# Side-chain swaps in a minibinder against a stress responsive alpha-beta barrel protein

The binder covered a largely helical surface on its target, a stress responsive alpha-beta barrel domain protein from Puniceicoccales. The site comprised two helical stretches and their adjoining loops, with nonpolar side chains set among polar and charged ones. All structures and binding effects described here were computed, not measured.

Target sequence: MLVHTVLFWLNKDVDGPGQTDFRIALESLKSIETAEAVYIGVPAPTEERPVVDTSYDFALTCIFKSIADHDAYQDHPIHHQFLAENKEKFKRVKVFDAQ

Starting binder, 82 residues: SEAIIRSIERQLDVLEDFPDEELPAALGYFQRLIAFQAEGSPIARRFGEEGRRIAERVTDPREQVAELRRLFDERYLEPLRQ

The predicted pose of the binder on its target:
Amino acid sequence: MLVHTVLFWLNKDVDGPGQTDFRIALESLKSIETAEAVYIGVPAPTEERPVVDTSYDFALTCIFKSIADHDAYQDHPIHHQFLAENKEKFKRVKVFDAQ
Amino acid sequence: SEAIIRSIERQLDVLEDFPDEELPAALGYFQRLIAFQAEGSPIARRFGEEGRRIAERVTDPREQVAELRRLFDERYLEPLRQ
């Protein structure tokens, strides 16, 4: 199992409708059949603690059965379109891949 | 083939889960996804063309998604199962 976690910080000029459009684009990644599961979230309203980082705008967590399925996801037309339409919105992106 | 049909099925599943106020924007995004897939898939091209005809005659976004699902089930999913 590969757990692929991505944190997105969007440019400051992305307004409320722009944030909604970005969330729609993230939801579209659920359509990529090589992923076992895809979760999209925002910082949760859990109790504040020094170790909790809530500075990101969106979190994407994907579960893959294998690295090959992850690689197929990265090459999928839906993933290419996601990047083509949205990568200019990224201020910062941070990726954690764990197995 | 079967992979593109499953991809379209998943796209419809995701569309159906959007709330009404977001569905017009979601439909626009998913129409662009299908158009991009159409460059490499005759199945996606045919589905995209039929979807555009639905959009021309059905203005309510929720009804549009329902028509897309019926089209998909009848002309794409059901024939695959045979």

Binder helix 1 lay along target Glu27 to Glu33, while helix 2 spanned target Thr20 to Ser28 and Pro77 to Glu85. A script chose swaps in the binder, and each design was made from and compared with the incumbent, the best design so far.

## Contacts around target Glu33 and Gln81

The first design made the swap A3S in helix 1, where Ala3 grazed target Glu33. The resulting complex was predicted to be about as tight as the starting one, and the swap was not kept. Ser3 also only grazed Glu33, so its hydroxyl apparently added little, although binder Arg10 gained a hydrogen bond to the backbone of target Ile32.

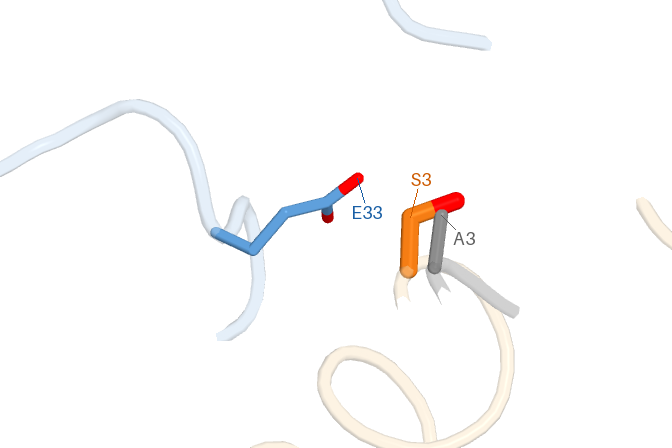
A3S beside target Glu33, with the old side chain in gray, the new one in orange and the target in blue. Each close-up shows one of several predicted models, with close polar atoms joined by dashes; the text counts only contacts that most of the models share.

The next design combined S7G, R32V and F36M. Binder Ser7 had brushed target Ser31, Glu33, His76 and Ile78; on helix 2, Arg32 had formed a salt bridge with target Glu85, and Phe36 had covered target Pro77, His80 and Gln81. Carrying these swaps, the binder was expected to attach far less firmly. Gly7 made no lasting contact, Val32 met target Gln81, and Met36 lay against target Pro77, Ile78 and Gln81. The lost salt bridge, the lost ring and a more flexible helix could each have contributed.

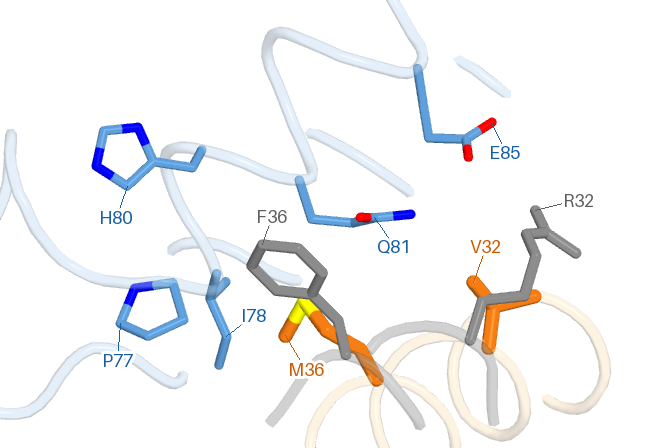
F36M and R32V with target Pro77, Ile78, His80, Gln81 and Glu85.

L33S replaced a helix 2 leucine that rested against target Ile78 and Gln81. According to the prediction, it made the binder better at holding the target, and this design became the incumbent. Ser33 hydrogen-bonded to target Gln81, which binder Tyr29 now also contacted. A small polar side chain probably suited the glutamine amide and left room for the helices to settle together.

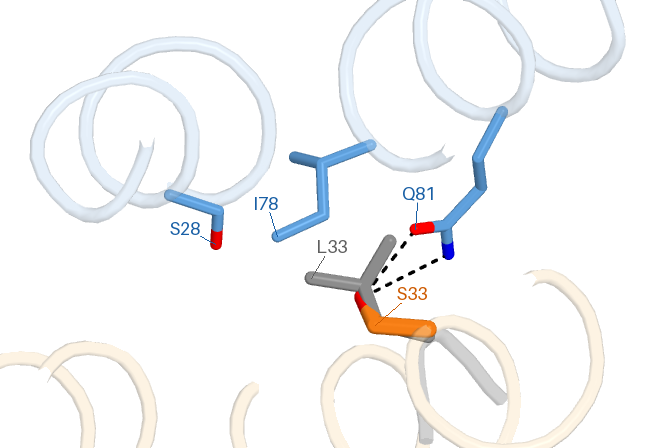
L33S with target Ser28, Ile78 and Gln81.

A25L and Y29D were introduced together on helix 2. Ala25 had skimmed target Asp21 and Ile24, while Tyr29 had lain across target Ile24, Ala25, Ser28 and Gln81, bonding to the last through its own backbone. The modelled complex was far looser than the incumbent's. The binder could not be placed reliably, so no new contacts could be read. Putting a short, charged side chain in place of a broad ring was a plausible cause, though not an isolated one.

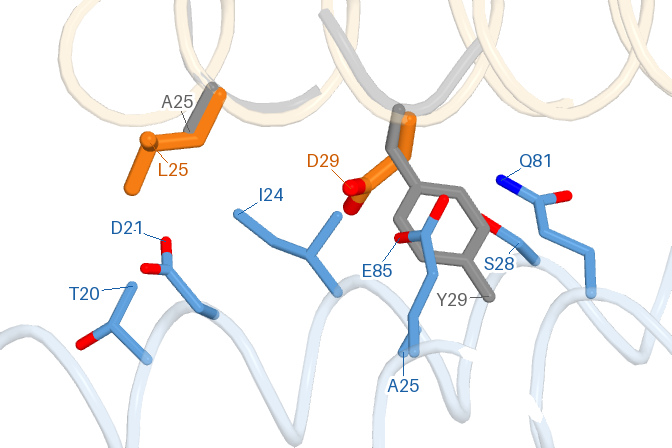
Y29D and A25L laid onto the earlier design's pose, near target Asp21, Ile24, Ala25, Ser28 and Gln81.

Another helix 2 design paired E21D with F36Y. Binder Glu21 had no persistent contact, and Phe36 by now rested on target Gln81. With both swaps, the binder was predicted to attach more firmly, and both were carried forward. Asp21 stayed off the target and Tyr36 still rested on Gln81, so the contacts did not explain the gain.

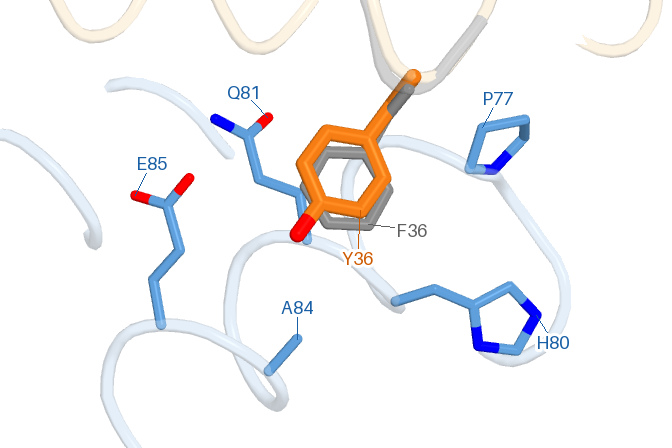
F36Y with target Pro77, His80, Gln81, Ala84 and Glu85.

## The helix 2 face and its surroundings

L80A shortened a helix 4 residue that had no regular contact with the target. The prediction left the binder no better or worse at holding on, and Leu80 was retained. Ala80 likewise stayed clear of the target, which may account for the tolerance. Some helix 1 contacts shifted without net effect.

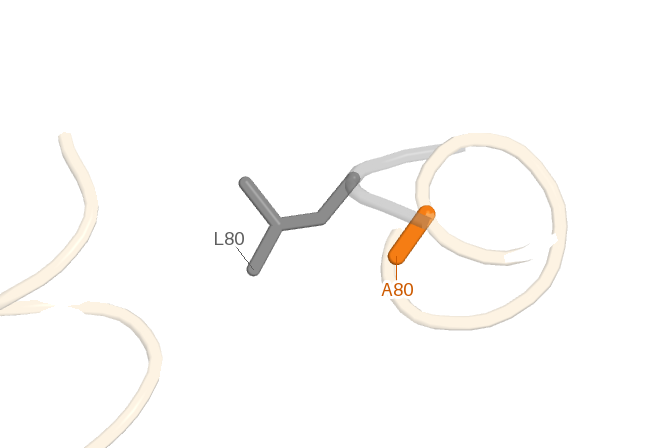
L80A, with the old binder laid onto the new pose and no target residue close enough to be drawn.

V14E and Y29Q altered both contacting helices. Val14 had sat against target Lys30 and Ser31, and Tyr29 against target Ala25, Ser28 and Gln81. The complex was computed to be much looser than with the incumbent. No dependable binding arrangement emerged. Each swap exchanged nonpolar or aromatic surface for a flexible polar group, and either might have undermined the packing.

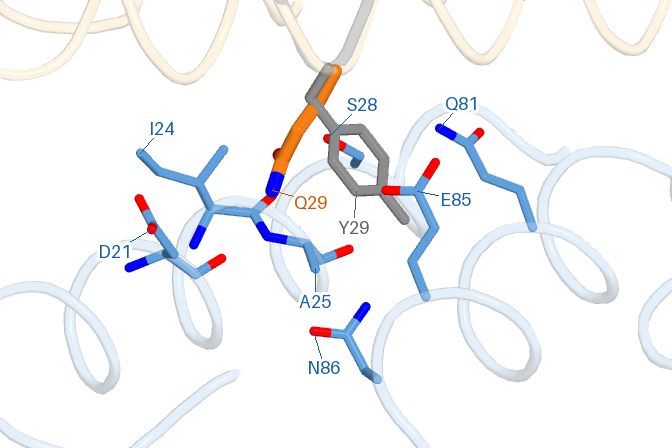
Y29Q laid onto the earlier design's pose, near target Ile24, Ala25, Ser28 and Gln81.

Y36L replaced the helix 2 ring that lay on target Gln81. Carrying it, the binder was expected to attach less firmly. Leu36 still reached Gln81, but the backbone bond from binder Tyr29 to that residue disappeared, as did the contact of binder Gln37 with target Pro77. A flat ring seemed to seat this helix better than a branched aliphatic group.

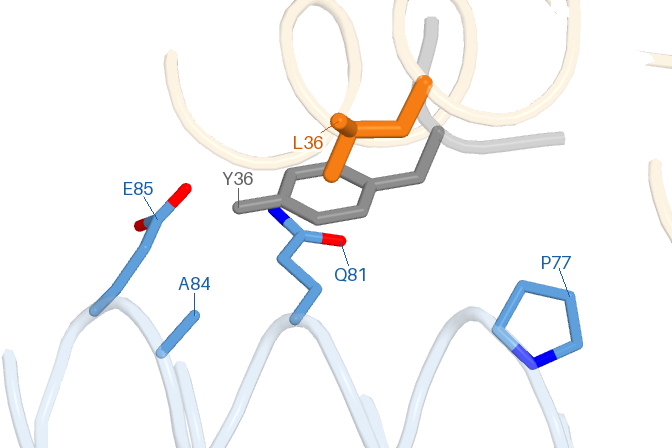
Y36L with target Pro77, Gln81, Ala84 and Glu85.

E22K and R32K changed charged residues on helix 2. Glu22 had touched target Thr20 and formed a salt bridge with target Arg23, while Arg32 had paired with target Glu85. In the prediction, the binder became far worse at holding the target. Its placement was too uncertain to assign contacts. Lys22 may have repelled target Arg23, and lysine may have been a poor substitute for the broad guanidinium group at position 32.

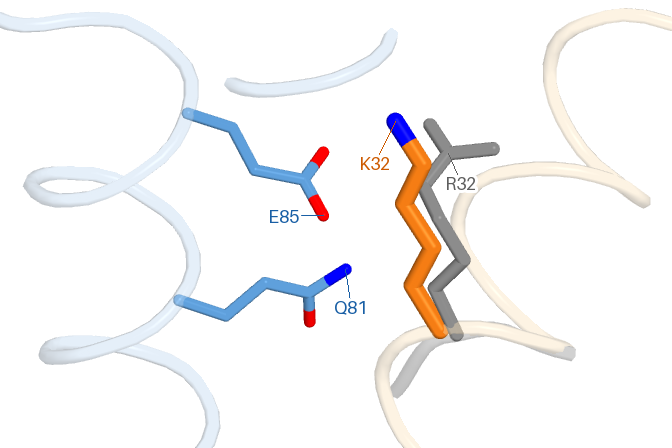
R32K laid onto the earlier design's pose, beside target Gln81 and Glu85.

S33T added a methyl group to the binder serine that hydrogen-bonded to target Gln81. The predicted complex was looser than the incumbent's. Thr33 kept that bond and pressed against target Ile78 and Gln81, but binder Tyr29 lost its backbone bond and binder Gln37 left target Pro77. Even this little extra bulk probably disturbed the seating of helix 2.

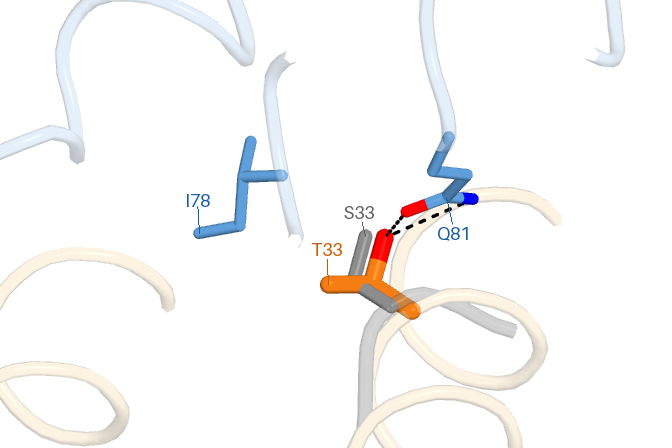
S33T with target Ile78 and Gln81.

## Helix 1 and the target loops

Q11G, E22L and Q37M came as one design. On helix 1, Gln11 had contacted target Ser31 and Ile78; on helix 2, Glu22 had engaged target Thr20 and Arg23, and Gln37 target Pro77. With these swaps, the binder was predicted to attach more firmly, and it became the incumbent.

The Gly11 backbone hydrogen-bonded to target Ser31, and Met37 spread over target His76, Pro77 and Ile78. Leu22 gave up the salt bridge and only brushed target Thr20 and Ile24. Binder Ser7 gained bonds to target Glu33 and the Ser31 backbone, and binder Ala3 settled against Glu33. Glycine may have let helix 1 approach more closely while methionine added nonpolar packing, but their shares could not be separated.

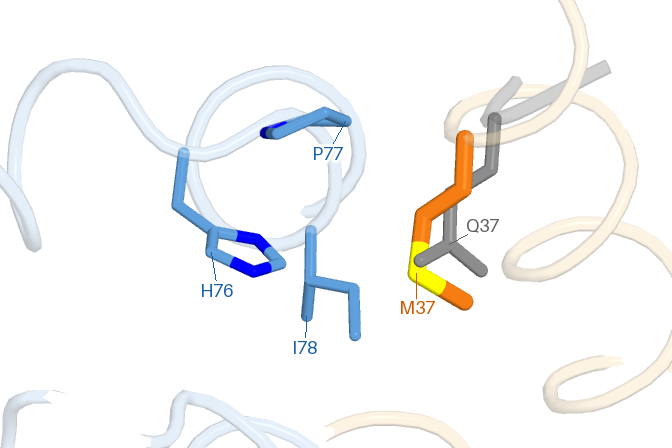
Q37M with target His76, Pro77 and Ile78.

S7D, V14I and A26L followed. Binder Ser7 had hydrogen-bonded to target Glu33, His76 and the Ser31 backbone, Val14 had leaned on target Glu27 and Lys30, and Ala26 had grazed target Ile24. The modelled complex was far looser than with the incumbent. Asp7 bonded to target His76 and the Glu33 backbone, Ile14 met target Lys30 and Ser31, and Leu26 contacted target Ile24. Binder Ala3 lost its contact and Gly11 its backbone bond, suggesting that the larger side chains displaced helix 1.

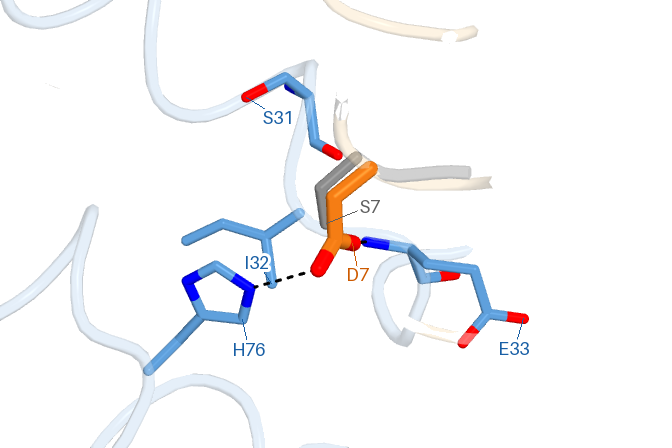
S7D with target Ser31, Ile32, Glu33 and His76.

A further design combined A3E, V14I and R32K. The original residues had contacted, respectively, target Glu33, target Glu27 and Lys30, and target Glu85. The altered binder was expected to attach much less firmly. Glu3 lay against target His76, Ile14 again shifted to target Lys30 and Ser31, and Lys32 touched target Glu85 without a salt bridge. Binder Ser7 and Arg10 lost hydrogen bonds to the target's Glu33 loop. Repulsion between Glu3 and that glutamate may have contributed, alongside the other changes.

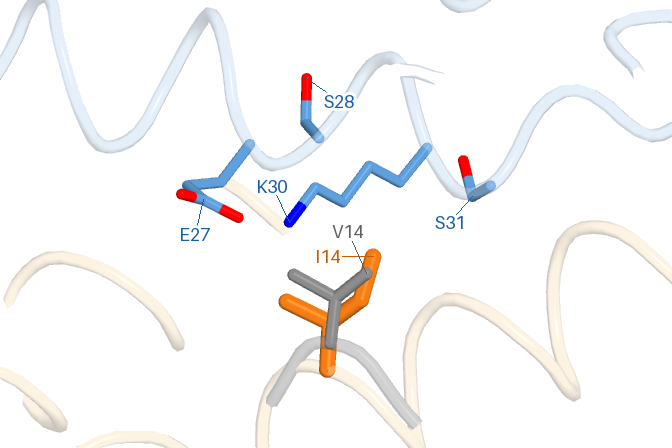
V14I with target Glu27, Ser28, Lys30 and Ser31.

R10M replaced a helix 1 arginine that lay along target Ser31 and Glu33 and hydrogen-bonded to the backbone of target Ile32, Glu33 and Ala35. According to the prediction, this swap alone made the binder far worse at holding the target. Met10 preserved the packing but none of the bonds. The arginine's value therefore probably lay in its guanidinium group, a good donor to exposed loop carbonyls.

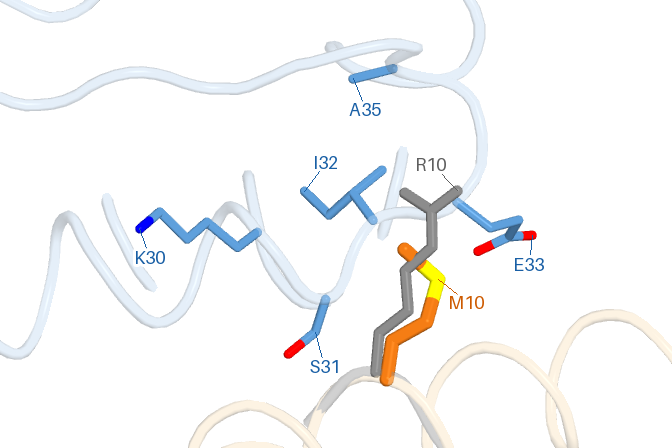
R10M with target Lys30, Ser31, Ile32, Glu33 and Ala35.

## Contacts across both target helices

V14A, F18H and Y29F were made together. Val14 had contacted target Glu27 and Lys30, the binder's loop residue Phe18 had covered target Ile24 and Glu27, and Tyr29 had spanned target Ile24, Ala25, Ser28 and Gln81. The complex was predicted to be far looser than the incumbent's. Ala14 had no lasting contact, His18 only skimmed target Ile24, and Phe29 kept the tyrosine's contacts except Ile24. Thinner nonpolar cover on this target helix was a likely cause, and helix 1 also lost bonds to the adjoining loop.

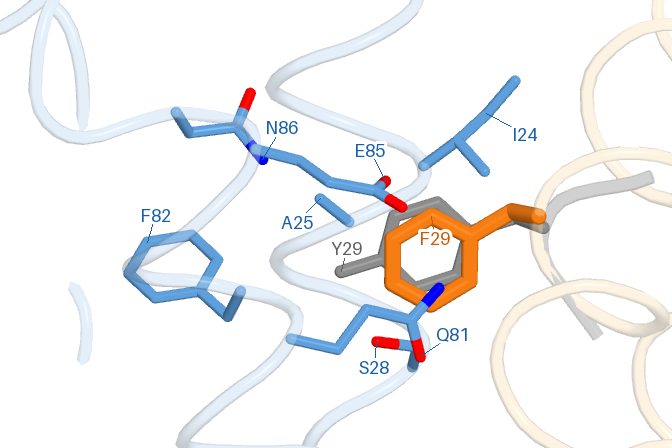
Y29F with target Ile24, Ala25, Ser28, Gln81, Phe82, Glu85 and Asn86.

S7P, L22I and Y29I changed the serine bonded to target Ser31, Glu33 and His76, the leucine grazing target Thr20 and Ile24, and the tyrosine spanning both target helices. Carrying them, the binder was expected to attach far less firmly. Its position on the target could not be established. Proline may have distorted helix 1 while removing the serine's bonds, and isoleucine probably lacked the tyrosine's reach.

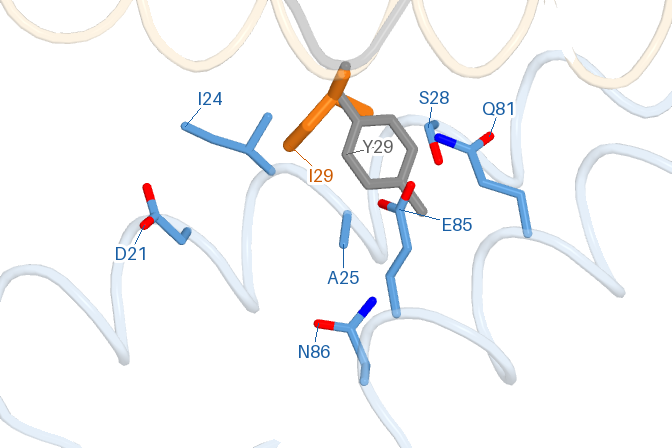
Y29I laid onto the earlier design's pose, near target Ile24, Ala25, Ser28 and Gln81.

A25T, Y36D and M37Q all fell on helix 2. Ala25 had lightly touched target Asp21 and Ile24, Tyr36 had covered target Pro77 and Gln81, and Met37 had lain over target His76 to Ile78. The computation made this binder much worse at holding the target. It gave no trustworthy arrangement to inspect. Replacing the ring with a carboxylate and methionine with an amide plausibly weakened the packing around target Pro77.

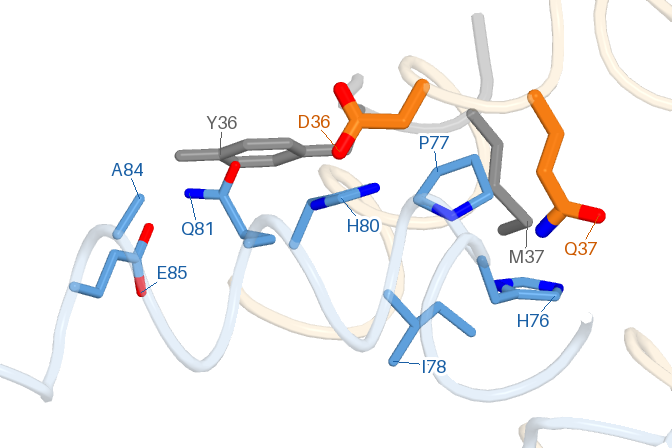
Y36D and M37Q laid onto the earlier design's pose, near target His76, Pro77, Ile78 and Gln81.

A25T was also combined with S33L and Q64R. Binder Ala25 had brushed target Asp21 and Ile24, Ser33 had touched target Ile78 and bonded to target Gln81, and Gln64 on helix 4 had no stable contact. The modelled complex was far looser than with the incumbent. Thr25 met target Ile24, Arg64 stayed off the target, and Leu33 contacted target Ile78 and Gln81 without the hydrogen bond. Binder Tyr29 lost hold of Gln81, and Met37 of target His76. This agreed with the earlier preference for serine at position 33, although the other swaps may have added to the loss.

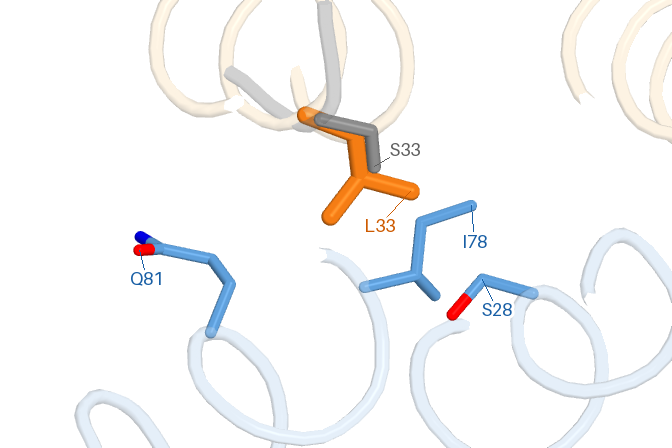
S33L with target Ser28, Ile78 and Gln81.

## The whole interface

The best design carried Q11G, E21D, E22L, L33S, F36Y and Q37M. It was predicted to bind far better than the starting binder, and its interface was modelled with confidence.

Final binder: SEAIIRSIERGLDVLEDFPDDLLPAALGYFQRSIAYMAEGSPIARRFGEEGRRIAERVTDPREQVAELRRLFDERYLEPLRQ

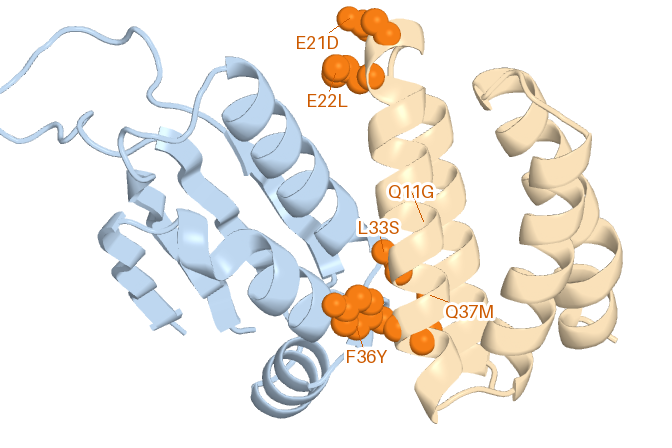
The final complex, with the target in pale blue, the binder in pale orange and the side chains that differ from the start as orange spheres.

On binder helix 1, the predictions favored hydrogen-bond donors facing the target's Ser31 to Ala35 segment. Arg10 had the clearest support, since packing alone did not replace it. Small residues at positions 3, 7 and 11 accompanied a close fit, with Ser7 supplying a hydroxyl, while Val14 and the loop's Phe18 covered the neighboring target helix. Apart from the tolerated A3S, the evidence for these positions came from combined swaps.

On helix 2, the predictions favored serine at position 33 beside target Gln81, over both threonine and leucine, and an aromatic ring at position 36. Combined swaps also pointed to Tyr29 spanning the target helices, Arg32 pairing with target Glu85, and Met37 covering target His76 to Ile78. The salt bridge from binder position 22 was dispensable in the final combination, and position 80 tolerated alanine.

The predictions disfavored added bulk at position 33, loss of the ring at 36 and loss of the hydrogen bonds from Arg10. With less certainty about individual swaps, they also disfavored nonaromatic residues at 29, lysine or valine at 32, and glycine, aspartate or proline at 7.